A binder for this site has to handle mixed chemistry. The target, an LpdD-like chaperone-like domain-containing protein from Bacillales, presents a loop beside a helical surface, and both interleave nonpolar side chains with acidic and basic ones. Covering the former can be favorable, but taking water from the latter is costly unless they gain polar partners.

Target sequence: MIHLEKESGRIRLVLDAYFMGEDIVLLISGGDQPHLGTITAGARLEPIQTVQLQNHKEFYITEEIAVRLRKEFAGNFAICCGTHLDHATKDEIRVLTDMAIQMGKELIEELKQVRL

Starting minibinder: SEYDKLSEEKKLALGMDIMRVVMMRVLFEGANDYDELRANIKEEFKDIVPDDEVDKFFDLVIEAMN

This is the structural model for those sequences.
């Protein structure tokens, strides 16, 4: 398991990554009332597939991570994202989105280091 | 290439991935340097979709948005 945390102001995000054999499942959660909003799944040479359970912007987070992960990781993957901020400002939404994507990029860099 | 061996349906699906990512970056990120965006997309799809196919789908979606 890989565990990453980031915070900025009142925004706290957690990324947990679990290996399923050679495949990986990412759980990205945070904010004040997290609930699962989006699942994105993919594999090498396969189209990315996204299921939205709420009309949130998490598909932007999961798909940005998925495109990058598909390039660098040979296994199948699923990325689950659930974030929520009550009375979020535009700046807070932008910060949360950028933090989540950056955490995905950091995970990918950790995965690359294991393959040396 | 591995891409060339894919079915036409799967090639189209990967092309749709390219177009969706491009559209989202233009609309949500405000990307307006299309030469830079194209280069980034090619890098992200490297060894998945050939550069000339990325160019094809890139041009298609940019034309559709303008």
């Amino acid at each position: 398991m890989i565990h990453l945390e980031k915070e900025s102001g009142r925004i706290r995000l957690v990324l947990d990554a679990y290996f399923m054999g050679e495949d990986i499942v990412l759980l990205i959660s945070g904010g004040d009332q997290p609930h699962l909003g989006t699942i994105t799944a993919g594999a090498r040479l396969e189209p990315i597939q996204t299921v939205q359970l709420q009309n949130h912007k998490e598909f932007y987070i999961t798909e940005e991570i998925a495109v990058r992960l598909r390039k660098e990781f040979a296994g199948n993957f699923a990325i689950c994202c659930g974030t929520h901020l009550d009375h979020a400002t535009k700046d807070e939404i932008r910060v949360l989105t950028d933090m989540a994507i950056q955490m995905g990029k950091e995970l990918i860099e950790e995965l690359k280091q294991v393959r040396l | 290439s591995e891409y060339d061996k894919l079915s036409e349906e799967k090639k189209l699906a990967l092309g749709m991935d390219i177009m969706r990512v491009v559209m989202m970056r233009v609309l949500f990120e405000g990307a307006n340097d299309y030469d830079e965006l194209r280069a980034n997309i090619k890098e992200e799809f490297k060894d998945i979709v050939p550069d000339d196919e990325v160019d094809k789908f890139f041009d298609l979606v940019i034309e559709a948005m303008n």

All structures and effects described here come from computational assessment of the interface, not from experiment. Each design is made from, and compared with, the best so far, called the incumbent. Replacements are always in the binder, and target residues are marked as such.

## Design 1: E44→T and D47→G

Acidic side chains leave helix 2 (E44) and the following loop (D47). Their earlier contacts are unknown, because the starting binder cannot be placed reliably. Predicted binding is greatly improved, and both replacements are kept. T44 rests against target V67, and the G47 backbone hydrogen-bonds to target R44. Threonine's methyl group may suit valine, and glycine may let the loop bend, but their contributions cannot be separated.

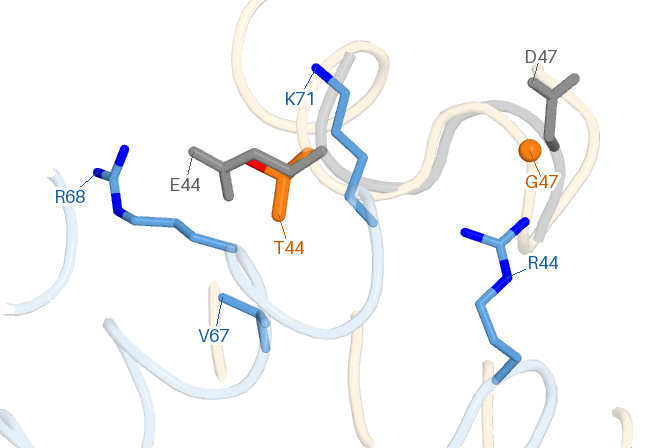
E44→T and D47→G, with old side chains gray, new ones orange, and target R44, V67, R68 and K71 blue. Each close-up shows one of several predicted models, with close polar atoms joined by dashes; the text goes by what most predictions agree on, which may be fewer bonds.

## Design 2: E29→L and E43→W

E29, in helix 1, contacts and hydrogen-bonds to target Y60, near the like-charged target E64. E43, in helix 2, forms a salt bridge and a backbone hydrogen bond with target K71. Predicted affinity falls, so the incumbent stands. L29 only grazes the target, while W43 lies against target K71. The new nonpolar contact probably fails to repay the lost polar bonds.

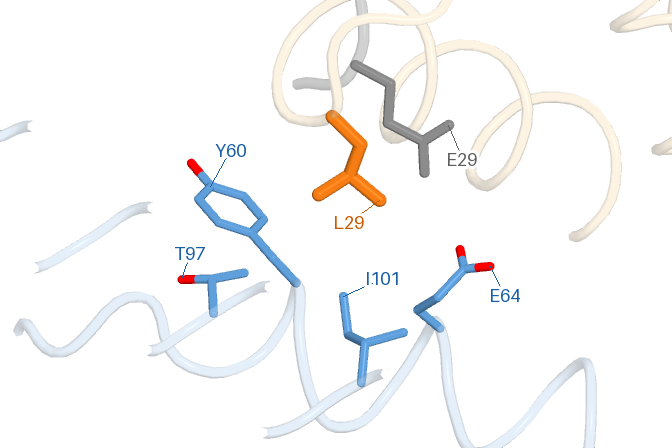
E29→L beside target Y60, E64, T97 and I101.

## Design 3: E29→H, G47→W and I48→M

E29 hydrogen-bonds to target Y60. In the binder's loop, G47 bonds to target R44, and I48 touches target R44 and L45. This is a far poorer predicted binder, with no dependable placement. Tryptophan may not tolerate glycine's backbone shape, though any of the three replacements could be responsible.

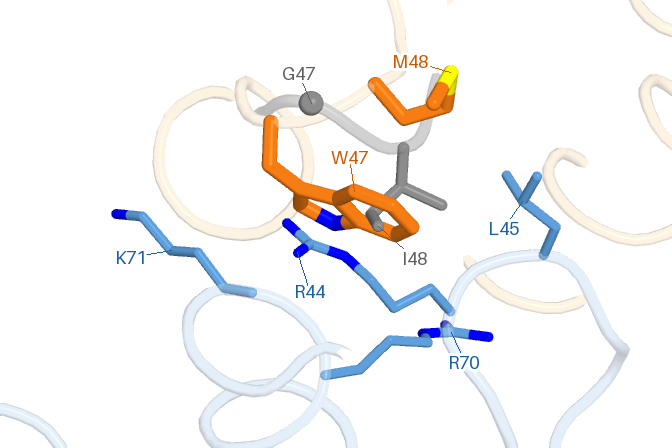
G47→W and I48→M with target R44, L45, R70 and K71.

## Design 4: R25→E

R25, in helix 1, lies against target E64 in a salt bridge, close to the positive target R68. Reversing its charge is predicted to diminish binding sharply, and the binder's position becomes uncertain. Pairing with target E64 apparently matters more than relieving repulsion from target R68.

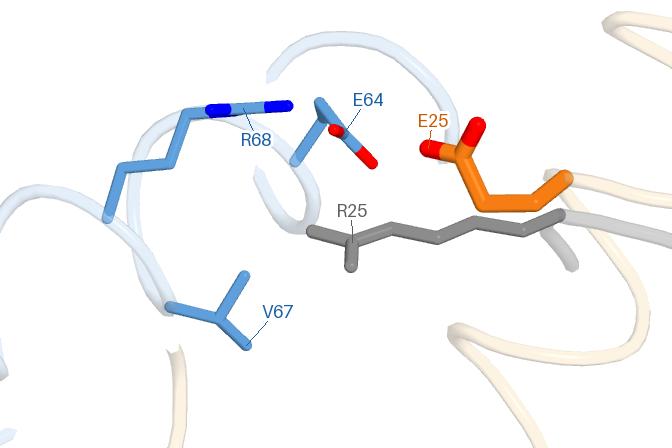
R25→E near target E64, V67 and R68.

## Design 5: A13→V and L14→V

These helix 1 neighbors face the target's loop, A13 touching its P47 and L14 its L45 and E46. Predicted binding is greatly reduced, and no reliable complex emerges. Valine branches close to the backbone, which could crowd this junction or destabilize the helix.

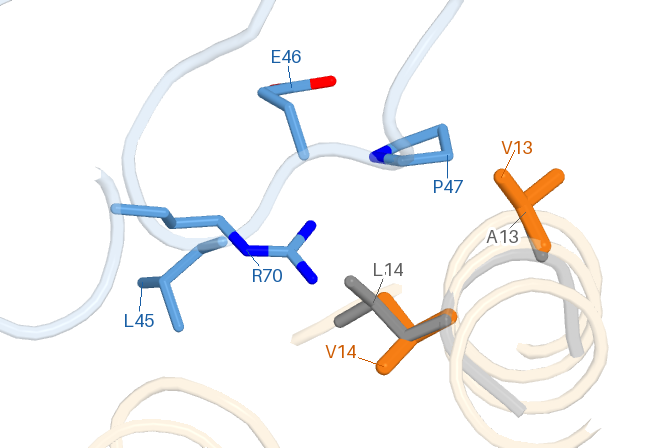
A13→V and L14→V overlaid on the incumbent's pose, with target L45, E46, P47 and R70.

## Design 6: A13→G

The methyl group of A13, which meets target P47, is removed. Predicted affinity rises substantially, making this the incumbent. G13 hardly reaches target P47, but L14 now contacts it, while D17 and F28 lose their packing against target I48 and K57, respectively. Although glycine generally destabilizes helices, the extra room may let the proline settle against L14.

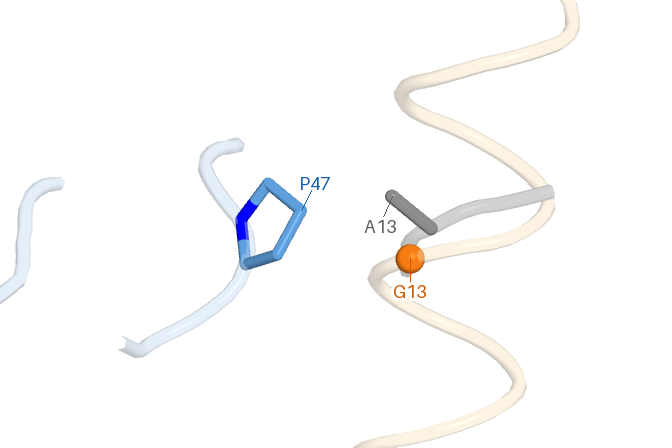
A13→G opposite target P47.

## Design 7: L14→S

L14 now spans target L45, E46 and P47. With serine there, predicted binding is strongly reduced, and the model cannot settle on an arrangement. A short, polar side chain presumably cannot supply leucine's hydrophobic cover.

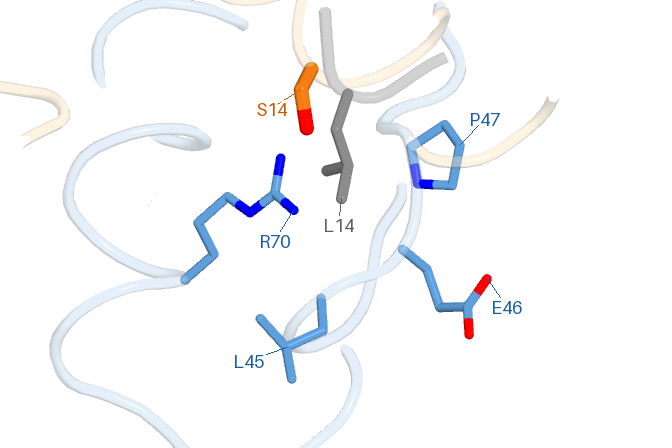
L14→S facing target L45, E46, P47 and R70.

## Design 8: K10→Y and E29→Y

K10, early in helix 1, lies along target E46 in a salt bridge, and E29 bonds to target Y60. The tyrosines give a poorer predicted binder and are dropped. Y10 touches target E46 and P47, while Y29 hydrogen-bonds to target D98 instead. Losing either original polar partnership could explain the decline.

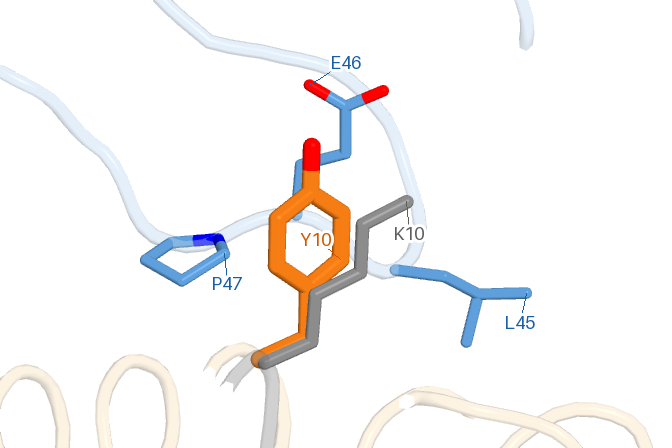
K10→Y alongside target L45, E46 and P47.

## Design 9: R20→N, E29→G and V61→A

In helix 1, R20 forms a salt bridge with target E63, and E29 bonds to target Y60 near target E64. V61, in helix 3, has no persistent target contact. The combination is predicted to boost binding and becomes the incumbent. N20 hydrogen-bonds to target E63, G29 bonds to target Y60 through its backbone, and A61 stays off the interface. Relief of repulsion from target E64 is plausible, but no replacement is tested alone.

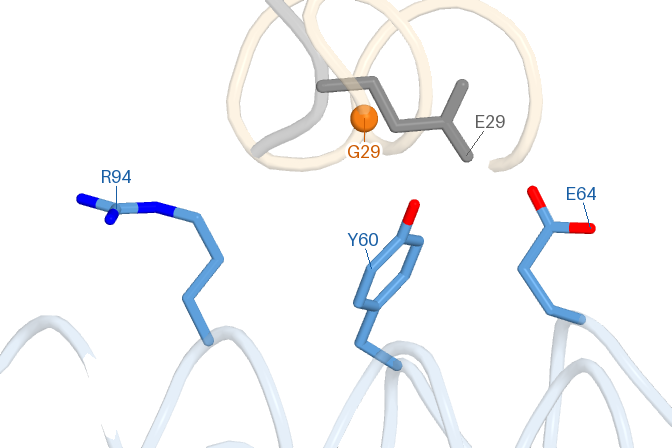
E29→G with target Y60, E64 and R94.

## Design 10: L14→Q

A polar amide replaces the leucine covering target L45, E46 and P47. Predicted affinity falls steeply. Q14 still touches target P47 and hydrogen-bonds to target R70 and the target L45 backbone, but the binder's polar links to target E63 and K71 from N20 and E43 disappear. The new hydrogen bonds seem a poor trade for nonpolar packing.

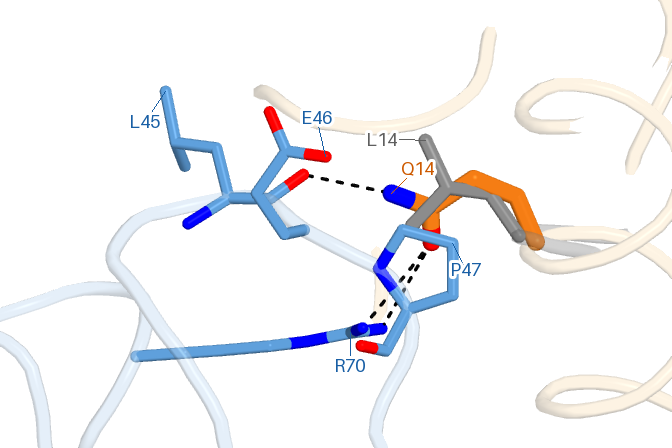
L14→Q among target L45, E46, P47 and R70.

## Design 11: K10→E, D17→P and R25→V

These helix 1 residues form salt bridges with target E46, R70 and E64, respectively. D17 also touches target P47 and hydrogen-bonds to the target I48 backbone. Predicted binding is severely reduced, leaving no trustworthy placement. Lost charge pairs and a helix-breaking proline are both likely contributors.

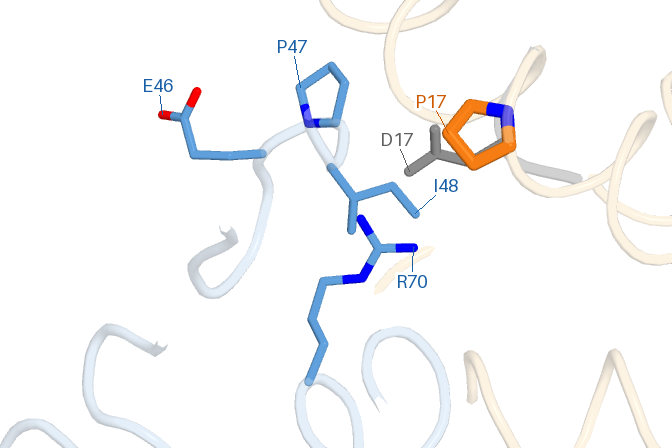
D17→P superimposed on the incumbent's pose, with target E46, P47, I48 and R70.

## Design 12: L14→A

The side chain against target L45, E46 and P47 shrinks to a methyl group. The result is a much poorer predicted binder. A14 makes no lasting contact, the binder shifts, and K10 loses target E46. Since alanine favors helices, the likely problem is missing bulk.

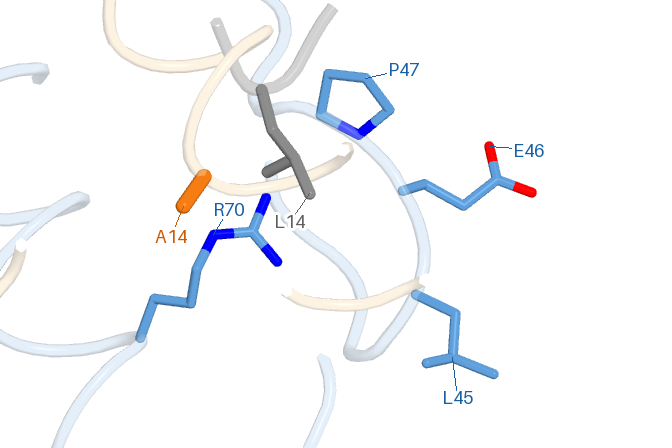
L14→A next to target L45, E46, P47 and R70.

## Design 13: M24→A

M24, in helix 1, reaches target F59, Y60 and E63. Predicted binding is essentially unchanged, and the incumbent keeps methionine. A24 touches only target Y60, and N20 loses its hydrogen bond, while binder I48 trades target R70 for target R44. The lost contacts appear to be dispensable or compensated.

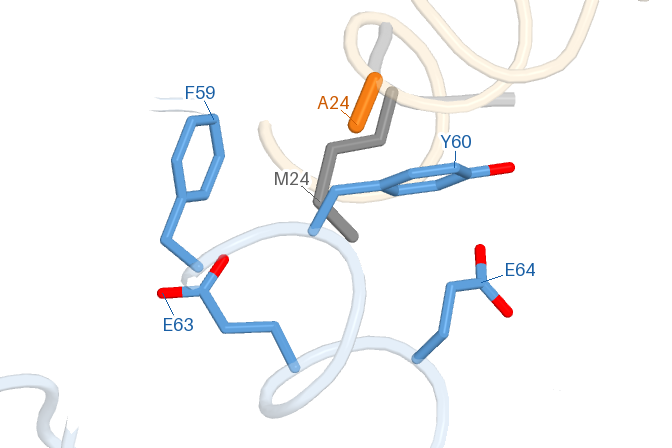
M24→A against target F59, Y60, E63 and E64.

## Design 14: K10→T

Threonine replaces the lysine paired with target E46. Predicted affinity holds about level, and K10 stays. T10 merely brushes target L45, E46 and P47, suggesting that the salt bridge adds little, perhaps because water competes for both charges.

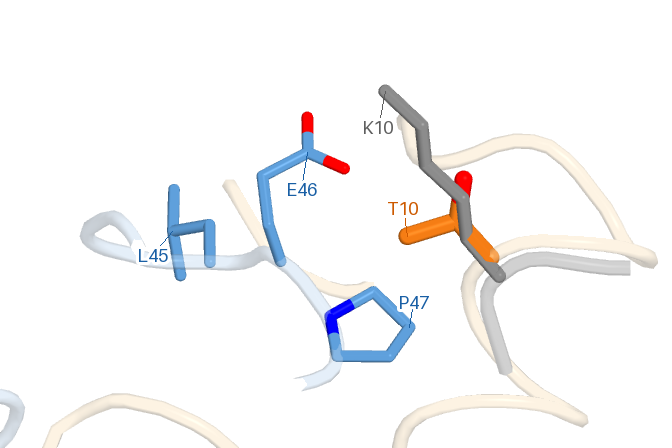
K10→T near target L45, E46 and P47.

## Design 15: D17→M, N20→H and R25→Y

D17 engages target P47, I48 and R70, N20 bonds to target E63, and R25 pairs with target E64. Replacing them is predicted to diminish binding greatly. No credible docked arrangement remains, possibly because bulky, largely neutral groups leave the target's charges unpaired.

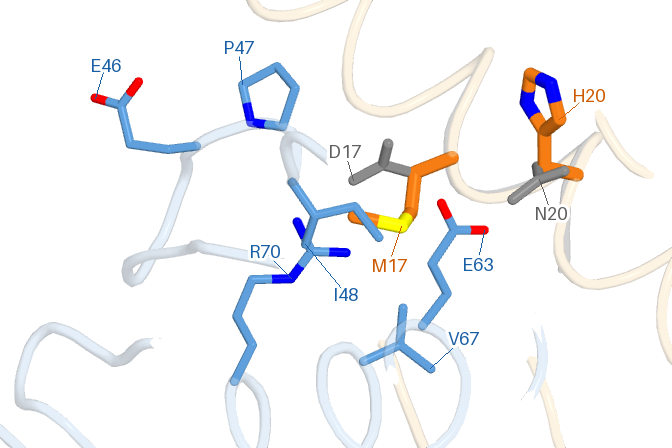
D17→M and N20→H overlaid on the incumbent's pose, with target E46, P47, I48, E63, V67 and R70.

## Design 16: L14→V and G29→L

L14 covers target L45, E46 and P47, and the G29 backbone bonds to target Y60. Predicted affinity falls sharply. V14 keeps target E46 and P47 but misses target L45, while L29 gives up its hydrogen bond and meets target I101. Valine's shorter reach and the added bulk at position 29 may both hurt.

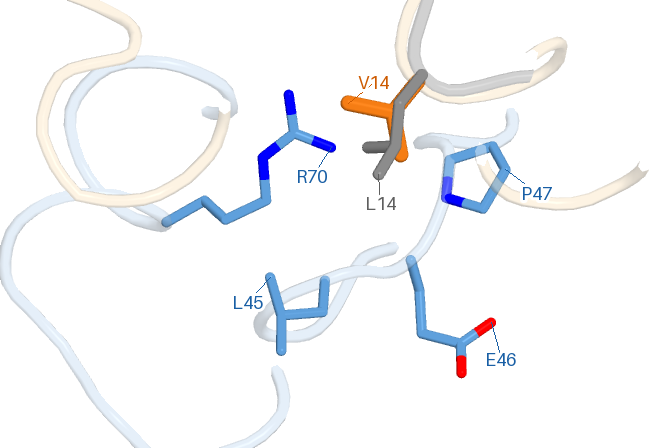
L14→V beside target L45, E46, P47 and R70.

## Design 17: L14→H, T44→W and G47→Q

L14 sits on the target's loop, T44 touches target V67, and G47 bonds to target R44. This design is a far poorer predicted binder. H14 contacts target E46 and P47 and bonds to the target L45 backbone, W44 moves onto target E64 and R68, and Q47 loses the backbone bond. The larger groups may disturb the wider fit, since N20, R25 and F28 also lose contacts.

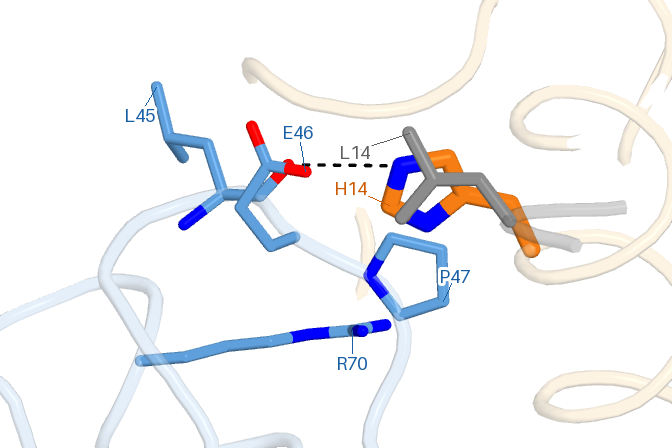
L14→H with target L45, E46, P47 and R70.

## Design 18: L14→K, R25→V and E43→H

L14 rests on the target's loop, while R25 and E43 form salt bridges with target E64 and K71. Predicted binding is greatly reduced, and the new contacts cannot be assigned reliably. Putting charge into a nonpolar contact while removing charge pairs probably compounds the damage.

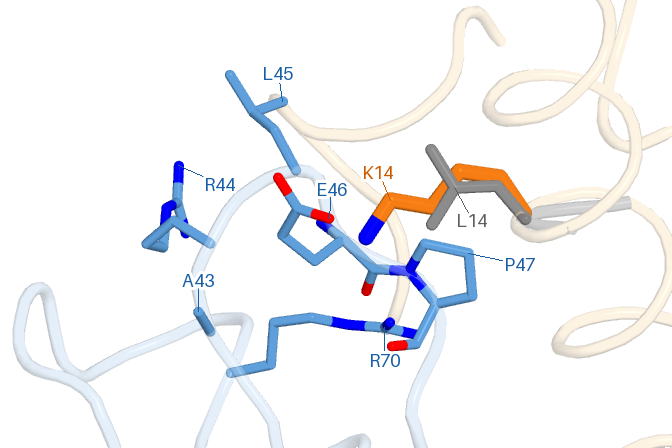
L14→K laid onto the incumbent's pose, with target A43, R44, L45, E46, P47 and R70.

## Design 19: E2→K, L14→Y and F28→Y

E2, near the binder's N-terminus, touches target L45, as does L14. F28, in helix 1, meets target F59 and Y60. Predicted affinity falls a long way, with no well-defined complex. Tyrosine may be too large at position 14, but there are no contacts to establish the cause.

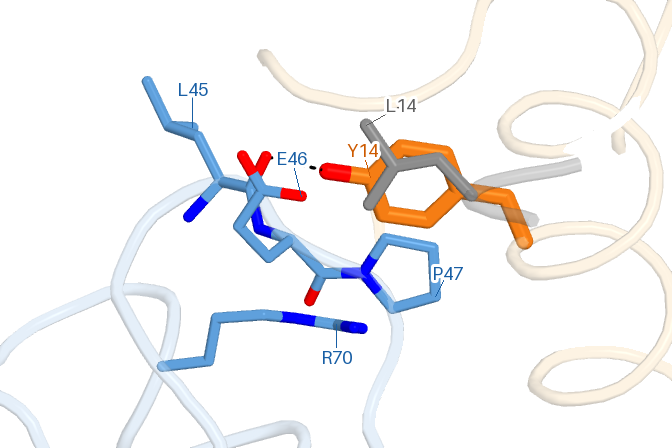
L14→Y facing target L45, E46, P47 and R70.

## What this target wants

The best predicted binder is design 9, which carries A13→G, R20→N, E29→G, E44→T, D47→G and V61→A. Its interface is modelled with confidence, and its predicted binding is greatly improved over the start.

Final sequence: SEYDKLSEEKKLGLGMDIMNVVMMRVLFGGANDYDELRANIKETFKGIVPDDEVDKFFDLAIEAMN

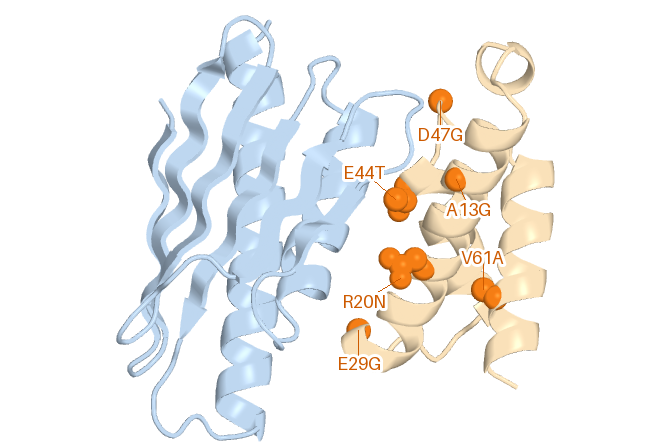
The final complex, with the target pale blue, the binder pale orange and side chains that differ from the start as orange spheres.

The predictions most clearly favor leucine at binder position 14, against target L45, E46 and P47, with glycine leaving room at position 13. They also prefer arginine to an acid at position 25, opposite target E64. Evidence from combined replacements, which is less certain, supports aspartate at 17 for target R70, asparagine at 20 for target E63, glutamate at 43 for target K71, threonine at 44 against target V67, and glycines at 29 and 47 making backbone hydrogen bonds.

Binder V21, F28 and I48 add nonpolar contacts that are not tested alone, whereas K10 and M24 can each be shortened at little predicted cost. The predictions argue against small or polar side chains at 14, negative charge at 25 and, more tentatively, bulk at 13, 29, 44 or 47 and proline within helix 1.